Biochemist: The target is an IS110 family transposase from Streptococcaceae.

Target sequence: MKDALLIARKLRSDETPERYQNDERMNELKELTRYQNRLIQDRSKNKNLYVRLLDIVFPELHSVVGDLHNNYVYELLTQYPTPAKIKRARLSSLLNISYLTADKAKNIQEAAVLTIGNLHQL

Starting nanobody, numbered sequentially along the chain: EVQLVESGGGLVQPGRSLTLSCAASGFTVSGNGLGWYRQAPGKQRELVAAINRSGTYYADSVKGRFTISRDNAKNSIYLQMNSLRPEDTALYYCARLEPGVSDDNDVWGQGTQVTVSS

In silico complex, binder last:
């Protein structure tokens, strides 16, 4: 009779290993979720810093492009990181940017010519 | 390897039409900005038309008469030239548009001559 109770306790303990593995997978999911949340917050901080820096170095750009976070604006500033470089670029060179229209490129160049931004206009 | 080959030039009378072709190899036209340039004797090379994913550009001198287009399946761009005038006479080049502060593109075709005369 007492041996049957020991066998029943052992059978219950065999279920514990599988439940233990599910708890470890749950902890892994929690850690991945926390990492994702940190990446989302870091991206938001970088987007805010980008806007603040542009307000200093090229304040006129926002009104010309409408949305500073369009991919073509990121590509533009990656290739032409200053108003001086944008001012000196020929229209044909700016049109290498896939989603930049000719009218936007002309307007951005005009803004670069007239900018009061903190970068040198040499 | 990386090449642009123009074709379709010729001698035509004023008011007639031509279509220029530019076949690309070694890169895709869909992923790049491309343009048509022309150079008349003794003149500087000028951008005539350009195409990228967002749209087209035309110089004022050809707007309404010329149409640039792209065929991704043939990896080619085209320039449809209507209502040709003697001042359109030039050597026409296809080029891949490049970043930078100059018009010195890395990839050019050999050019195709268009002559418009009576």
């Amino acid at each position: 009779m007492k041996d049957a109770l020991l066998i029943a306790r052992k059978l219950r303990s065999d279920e514990t290993p599988e439940r233990y593995q599910n708890d470890e997978r749950m902890n892994e999911l929690k850690e991945l979720t926390r990492y994702q949340n940190r990446l989302i917050q870091d991206r938001s901080k970088n987007k805010n810093l980008y806007v603040r820096l542009l307000d200093i170095v090229f304040p006129e750009l926002h009104s010309v492009v409408g949305d500073l976070h369009n991919n073509y604006v990121y590509e533009l500033l990656t290739q032409y990181p200053t108003p001086a470089k944008i001012k000196r670029a020929r229209l044909s060179s700016l049109l290498n940017i896939s989603y930049l229209t000719a009218d936007k490129a002309k307007n951005i160049q005009e803004a670069a010519v007239l900018t009061i931004g903190n970068l040198h206009q040499l | 390897e990386v090449q642009l080959v123009e074709s379709g030039g010729g001698l035509v009378q004023p008011g007639r039409s031509l279509t220029l072709s530019c076949a690309a190899s070694g890169f895709t036209v869909s992923g790049n900005g491309l343009g048509w340039y022309r150079q008349a004797p003794g003149k500087q090379r000028e951008l005539v038309a350009a195409i990228n994913r967002s749209g087209t550009y035309y110089a004022d001198s050809v707007k309404g008469r010329f149409t640039i287009s792209r065929d991704n399946a043939k990896n080619s761009i085209y320039l449809q030239m209507n209502s040709l005038r003697p001042e359109d006479t030039a050597l026409y080049y296809c080029a891949r548009l490049e970043p930078g502060v100059s018009d010195d593109n890395d990839v050019w075709g050999q050019g195709t001559q268009v002559t418009v005369s009576s």

Structural biologist: Every structure and binding outcome we discuss is a computational prediction, not a measurement.

Biochemist: What does the replacement Asp106→His do in the nanobody's CDR3?

Structural biologist: Asp106 has no steady contact with the target. With histidine there, computed binding goes up sharply. His106 hydrogen-bonds to target Ser92 and rests against Ser93, probably because its ring offers both polar nitrogens and a flat packing surface. This mutant becomes the template, the design on which further replacements are made and judged.

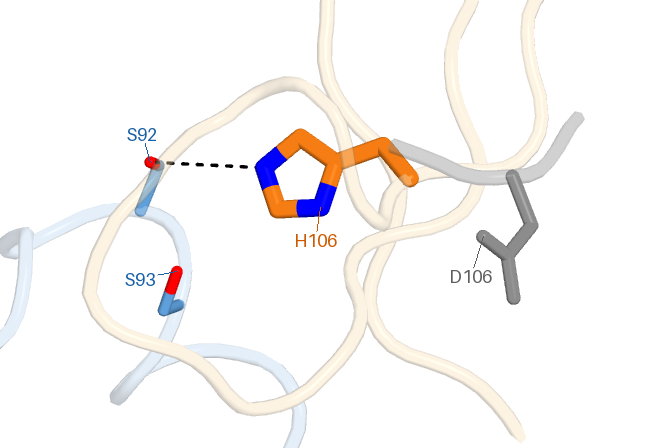
Asp106→His near target Ser92 and Ser93, with the old side chain gray, the new one orange and target residues blue. In every panel, a dashed line is a polar contact in that particular model; a bond that most other predictions lack is treated as absent in the text.

Biochemist: What about Asn52→Met, in CDR2?

Structural biologist: Asn52 hydrogen-bonds to the target backbone at Leu95, Ile97 and Leu100, and touches target Ser98. Methionine is predicted to destabilize the complex severely, and no reliable bound arrangement emerges. The likely reason is that it lacks the amide that pairs with exposed backbone. The template keeps Asn52.

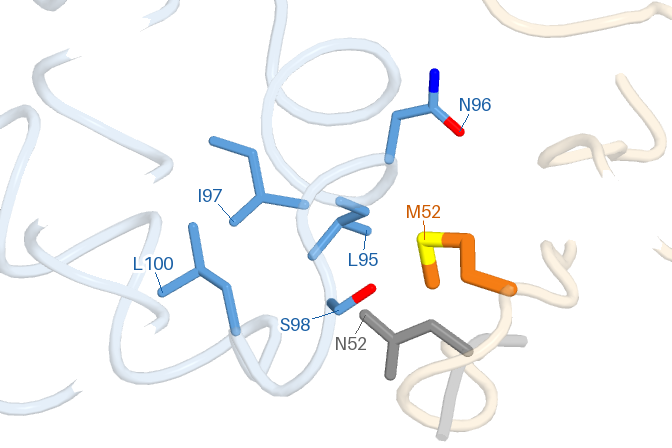
Asn52→Met beside target Leu95, Asn96, Ile97, Ser98 and Leu100.

Biochemist: And Asn52→Trp/Val101→Met?

Structural biologist: This changes the same asparagine along with Val101 of CDR3, which lies against target Arg88. Computed binding goes far down, and the nanobody cannot be placed with confidence. Trading the amide for a bulky ring could be enough to explain that, so the effect of Met101 stays unknown. Neither replacement is kept.

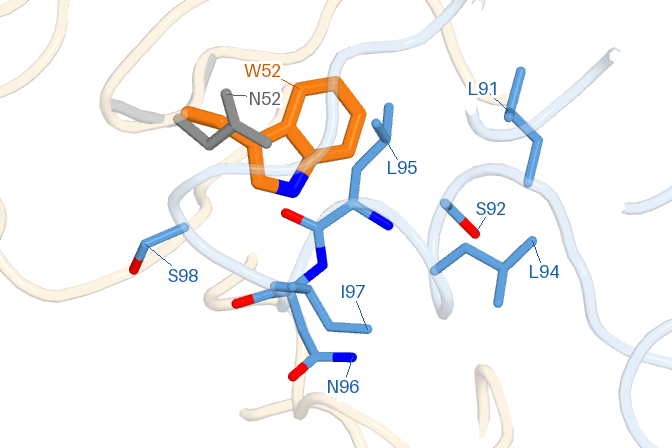
Asn52→Trp laid onto the template's pose, with target residues Leu91, Ser92 and Leu94 through Ser98.

Biochemist: How does Ser54→Thr/His106→Leu fare?

Structural biologist: Ser54 in CDR2 hydrogen-bonds to the backbone of target Ser98 and Tyr99 and touches Tyr99 and Thr101; His106 engages target Ser92 and Ser93. The pair is predicted to destabilize the complex greatly, leaving no trustworthy pose. Leucine cannot supply histidine's hydrogen bond, and threonine's methyl may crowd the target loop, but their effects cannot be separated. The template stands.

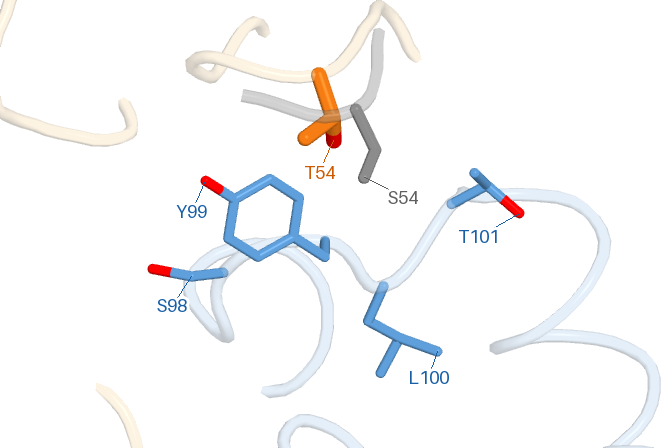
Ser54→Thr with target Ser98, Tyr99, Leu100 and Thr101.

Biochemist: What happens with Leu97→Tyr?

Structural biologist: This CDR3 leucine nestles against Ser92, Leu95 and Asn96 on a target helix. With tyrosine, computed binding goes down steeply, and the placement is too uncertain to read contacts from. A long, rigid ring probably fits poorly where the leucine sits, so Leu97 stays.

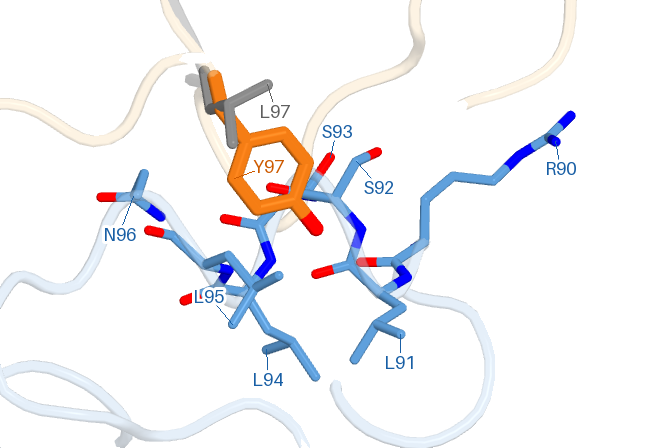
Leu97→Tyr laid onto the template's pose, with target residues Arg90 through Asn96.

Biochemist: And Asn52→Glu?

Structural biologist: Again the starting point is the amide bonded to the target backbone at Leu95, Ile97 and Leu100. Glutamate is predicted to destabilize the complex strongly, with no dependable pose. Although polar, it is longer than asparagine, and its carboxylate cannot donate hydrogen bonds, which likely makes it a poor partner for backbone carbonyls. It is not adopted.

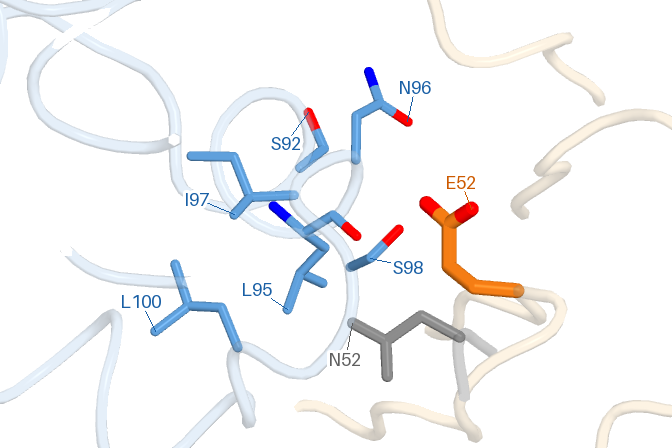
Asn52→Glu among target Ser92, Leu95 through Ser98, and Leu100.

Biochemist: What does Tyr57→Arg do?

Structural biologist: Tyr57 in CDR2 covers target Leu91, Leu95, Ala102 and Lys106. Computed binding goes down by a wide margin, and no convincing bound structure appears. This largely nonpolar patch presumably suits a flat ring better than a flexible, charged chain. The tyrosine remains.

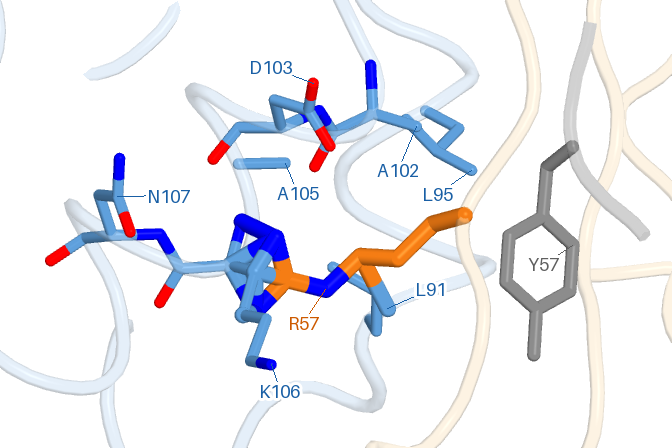
Tyr57→Arg with target residues including Leu91, Leu95, Ala102 and Lys106.

Biochemist: How about Ser54→Gly/Asp103→Glu?

Structural biologist: Ser54 lies along target Ser98, Tyr99 and Thr101, while Asp103 in CDR3 hydrogen-bonds to target Ser92. Together the replacements are predicted to stabilize the complex, and both enter the template. Gly54 only grazes target Tyr99 and Thr101. Glu103 keeps the bond to target Ser92 and also reaches Arg90, packing against it and forming a salt bridge. That extra reach is a plausible cause, but neither replacement is seen alone.

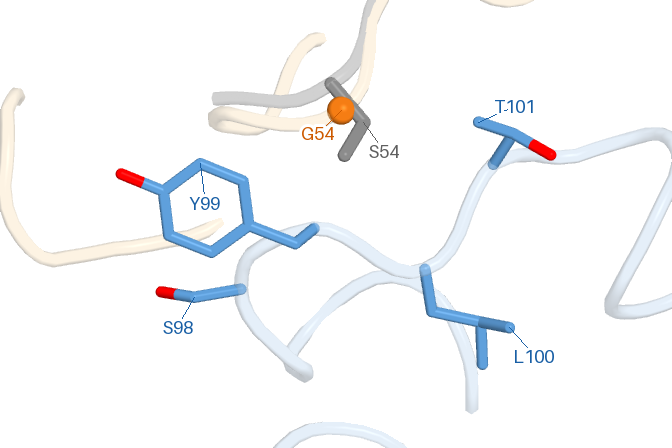
Ser54→Gly with target Ser98, Tyr99, Leu100 and Thr101.

Biochemist: What comes of Leu97→Phe/His106→Asp?

Structural biologist: Leu97 touches target Ser92, Leu95 and Asn96, and His106 meets target Ser92 and Ser93. Computed binding goes down, so the template is unchanged. Phe97 keeps leucine's partners. Asp106 forms a salt bridge with target Arg90, which also bonds to the backbone of binder Ser102. However, binder Glu103 loses its salt bridge and hydrogen bond, and binder Tyr57 leaves target Leu95. The two acids may compete for one arginine, though the phenylalanine could contribute too.

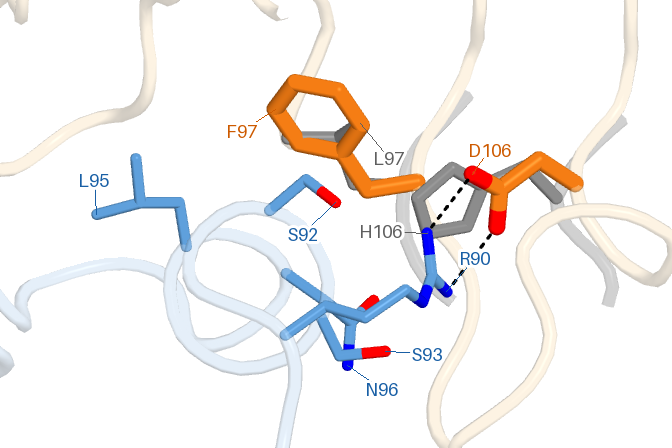
Leu97→Phe/His106→Asp with target Arg90, Ser92, Ser93, Leu95 and Asn96.

Biochemist: And Gly33→Phe, in CDR1?

Structural biologist: Gly33 makes only glancing contact with target Leu95 and Asn96. The mutant is predicted to destabilize the complex drastically and has no well-defined pose. Sparse contact need not mean spare room: glycine probably lets the target helix approach more closely than a ring would allow. Gly33 is retained.

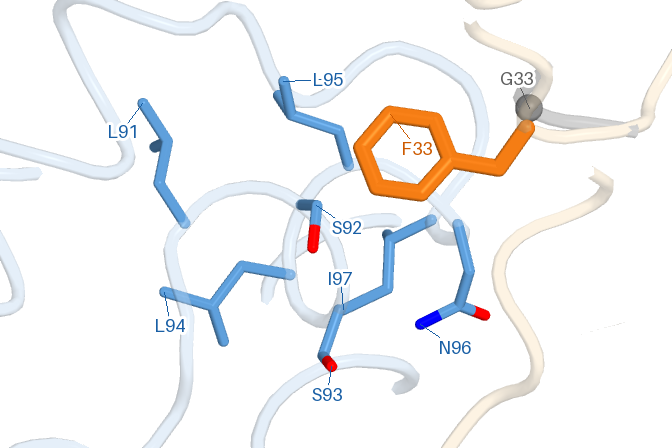
Gly33→Phe laid onto the template's pose, with target residues Leu91 through Ile97.

Biochemist: What about Val101→Tyr?

Structural biologist: The valine touches only target Arg88. Computed binding goes up, and this mutant becomes the template. Tyr101 spreads across target Tyr80, Lys85 and Arg88, where an aromatic ring can meet another ring and the long stems of basic side chains. That broader packing apparently outweighs two lost contacts, from binder Tyr57 to target Leu95 and from the binder's Gly100 backbone to target Ser93.

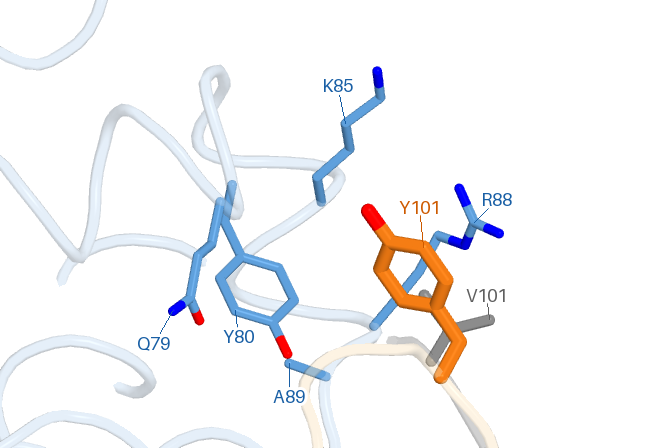
Val101→Tyr with target Gln79, Tyr80, Lys85, Arg88 and Ala89.

Biochemist: How does Asn52→Phe behave on this template?

Structural biologist: Asn52 still bonds to the target backbone at Leu95, Ile97 and Leu100. Computed binding goes down heavily, and the mutant is set aside. Phe52 leans on target Leu95 without those hydrogen bonds, probably the main cost. Binder Tyr101 gains target Ala89, but binder Leu97 loses target Leu95 and Asn96, and binder Pro99 loses target Gln79.

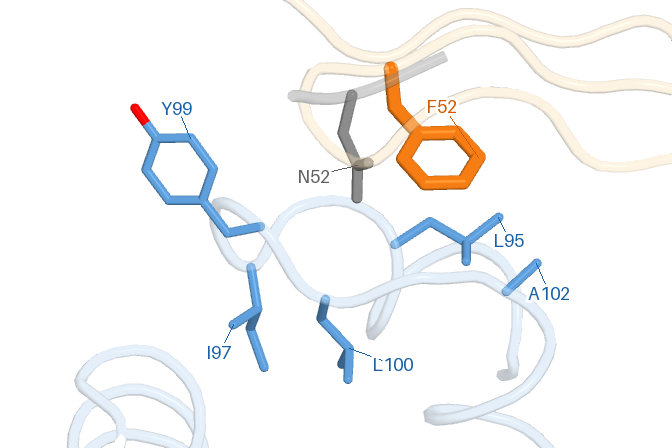
Asn52→Phe with target Leu95, Ile97, Tyr99, Leu100 and Ala102.

Biochemist: And Leu97→His/Tyr101→Glu?

Structural biologist: Leu97 sits against target Ser92, Leu95 and Asn96, and Tyr101 against target Tyr80, Lys85 and Arg88. This combination is predicted to destabilize the complex and is not kept. His97 bonds to the backbone of target Ser92 but gives up Leu95, while Glu101 retains only target Arg88, now with a salt bridge. Binder Asn52 and Arg53 gain contact with target Ser98, and framework Leu47 loses target Ser92. The new polar contacts seem not to repay the lost packing, though either replacement could be responsible.

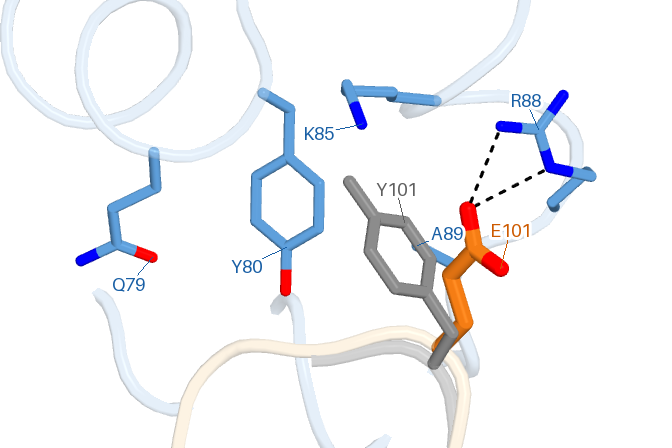
Tyr101→Glu with target Gln79, Tyr80, Lys85, Arg88 and Ala89.

Biochemist: What does Leu97→Ile/Glu98→Asp do?

Structural biologist: Leu97 has those same helix contacts, and its neighbor Glu98 hydrogen-bonds through its backbone to target Ser93. Computed binding goes down, so both original residues stay. Ile97 touches target Ser93 in place of Ser92, keeping Leu95 and Asn96, while Asp98 scarcely reaches the target. Binder His106 loses its hold on target Ser92, although CDR2 gains contacts with target Ser98. One or both changes may shift how CDR3 sits on the helix.

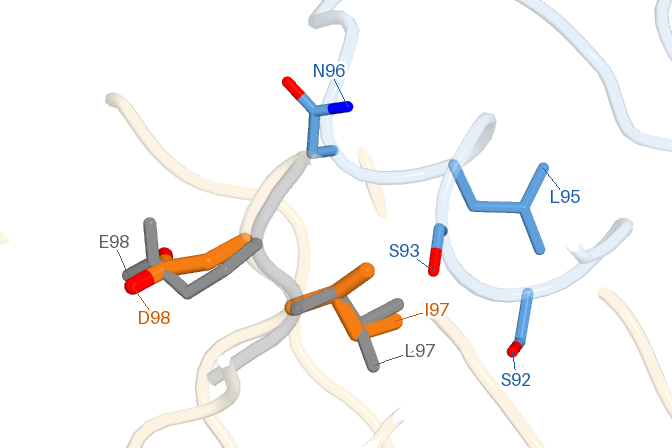
Leu97→Ile/Glu98→Asp with target Ser92, Ser93, Leu95 and Asn96.

Biochemist: And Ser102→Thr?

Structural biologist: Ser102 in CDR3 just brushes target Arg90 and Ser93. Computed binding stays about level. Threonine is equally peripheral, which probably explains the tolerance, although binder Glu103 loses its packing against target Arg90. The template keeps serine.

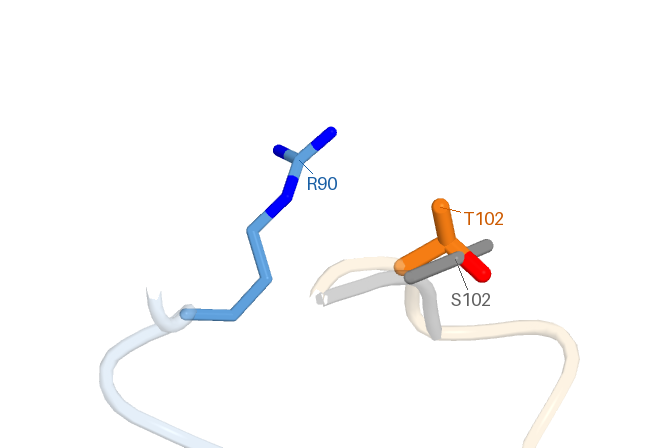
Ser102→Thr near target Arg90.

Biochemist: What happens with Gly33→Thr?

Structural biologist: The glycine, as before, hardly touches target Leu95 and Asn96. Threonine is predicted to destabilize the complex and is left out. It contacts target Leu95 and bonds to its backbone, and some contacts form elsewhere, but binder Leu97 no longer packs against target Leu95 and Asn96, and binder Pro99 loses target Gln79. Even a modest side chain here appears to displace CDR3 packing.

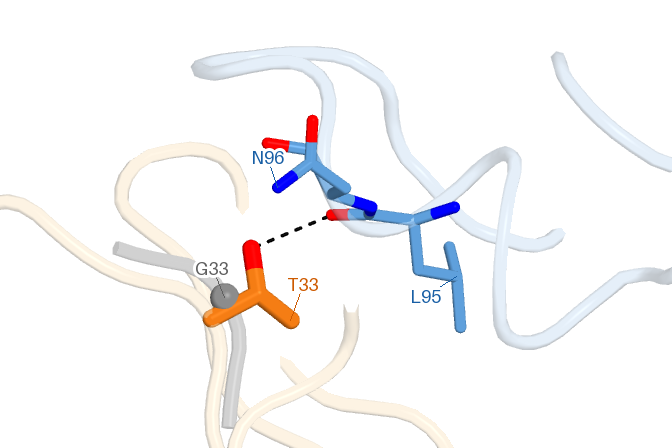
Gly33→Thr beside target Leu95 and Asn96.

Biochemist: How about His106→Tyr?

Structural biologist: His106 hydrogen-bonds to target Ser92 and lies against both Ser92 and Ser93. The predicted stability of the complex is essentially unchanged, and histidine stays. Tyr106 bonds to both serines and binder Tyr57 gains target Lys106, while binder Glu103 loses its bond to target Ser92. Either ring with a hydrogen-bonding group seems to serve.

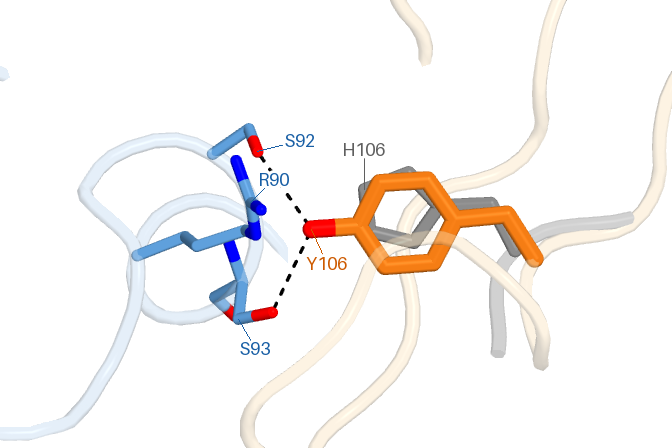
His106→Tyr with target Arg90, Ser92 and Ser93.

Biochemist: And Tyr57→His?

Structural biologist: In this template Tyr57 rests on target Leu91 and Ala102. Computed binding holds roughly steady. Histidine keeps both contacts, though framework Leu47 loses target Ser92. A smaller flat ring appears sufficient for this patch, but the template retains tyrosine.

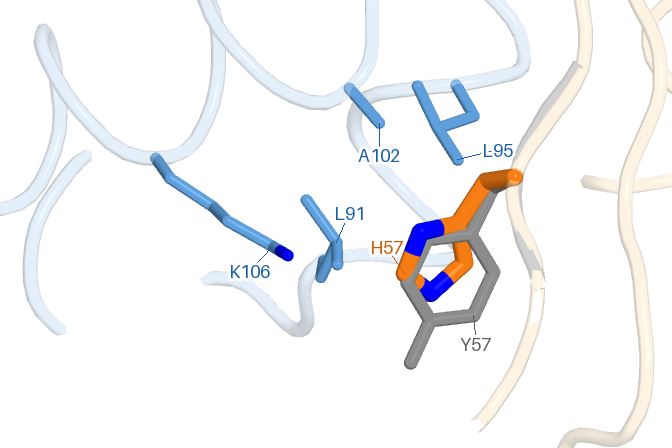
Tyr57→His with target Leu91, Leu95, Ala102 and Lys106.

Biochemist: What does Gly100→Phe do?

Structural biologist: Gly100 in CDR3 uses its backbone to hydrogen-bond to target Tyr80. With phenylalanine, computed binding goes down, so glycine stays. The bond survives and another forms to target Ser93, so the contacts do not explain the decline. The loop may need glycine's conformational freedom.

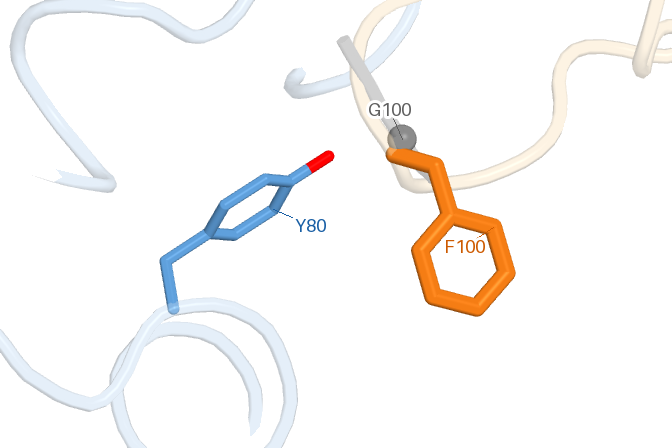
Gly100→Phe near target Tyr80.

Biochemist: Which design comes out best overall?

Structural biologist: The one carrying Ser54→Gly/Val101→Tyr/Asp103→Glu/Asp106→His. Its computed binding is far above that of the starting nanobody, and its interface is predicted with confidence.

Its sequence is: EVQLVESGGGLVQPGRSLTLSCAASGFTVSGNGLGWYRQAPGKQRELVAAINRGGTYYADSVKGRFTISRDNAKNSIYLQMNSLRPEDTALYYCARLEPGYSEDNHVWGQGTQVTVSS

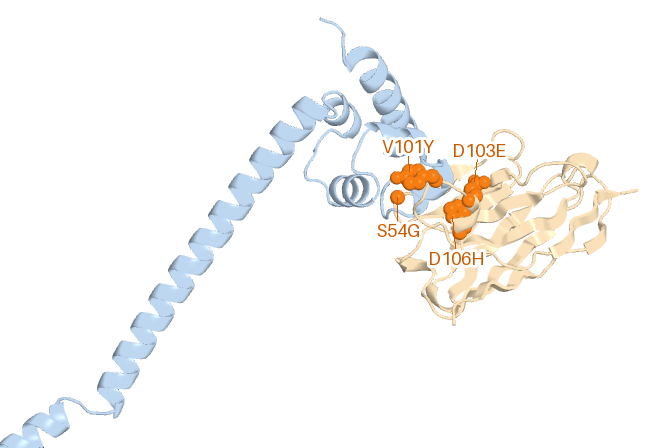
The whole final complex, with the target pale blue, the binder pale orange and side chains that differ from the start as orange spheres.

Biochemist: So what does this target want from a binder?

Structural biologist: The predictions favor a short amide at binder position 52, where asparagine pairs with the target backbone at Leu95, Ile97 and Leu100. Against the target helix bearing Ser92 through Asn96, they favor leucine at binder position 97 and a hydrogen-bonding ring, histidine or tyrosine, at 106, with framework Tyr37 and Leu47 also meeting target Ser92.

Around that core, they favor tyrosine or histidine at binder position 57 over target Leu91 and Ala102, and tyrosine at binder position 101 across target Tyr80, Lys85 and Arg88. Binder Glu103, which reaches target Arg90, is favored together with Gly54.

They disfavor longer or bulkier residues at binder position 52, tyrosine at 97, arginine at 57, and filling in the glycines at 33 and 100. An added hydrogen bond or salt bridge does not by itself raise computed binding, particularly when existing packing is lost along the way.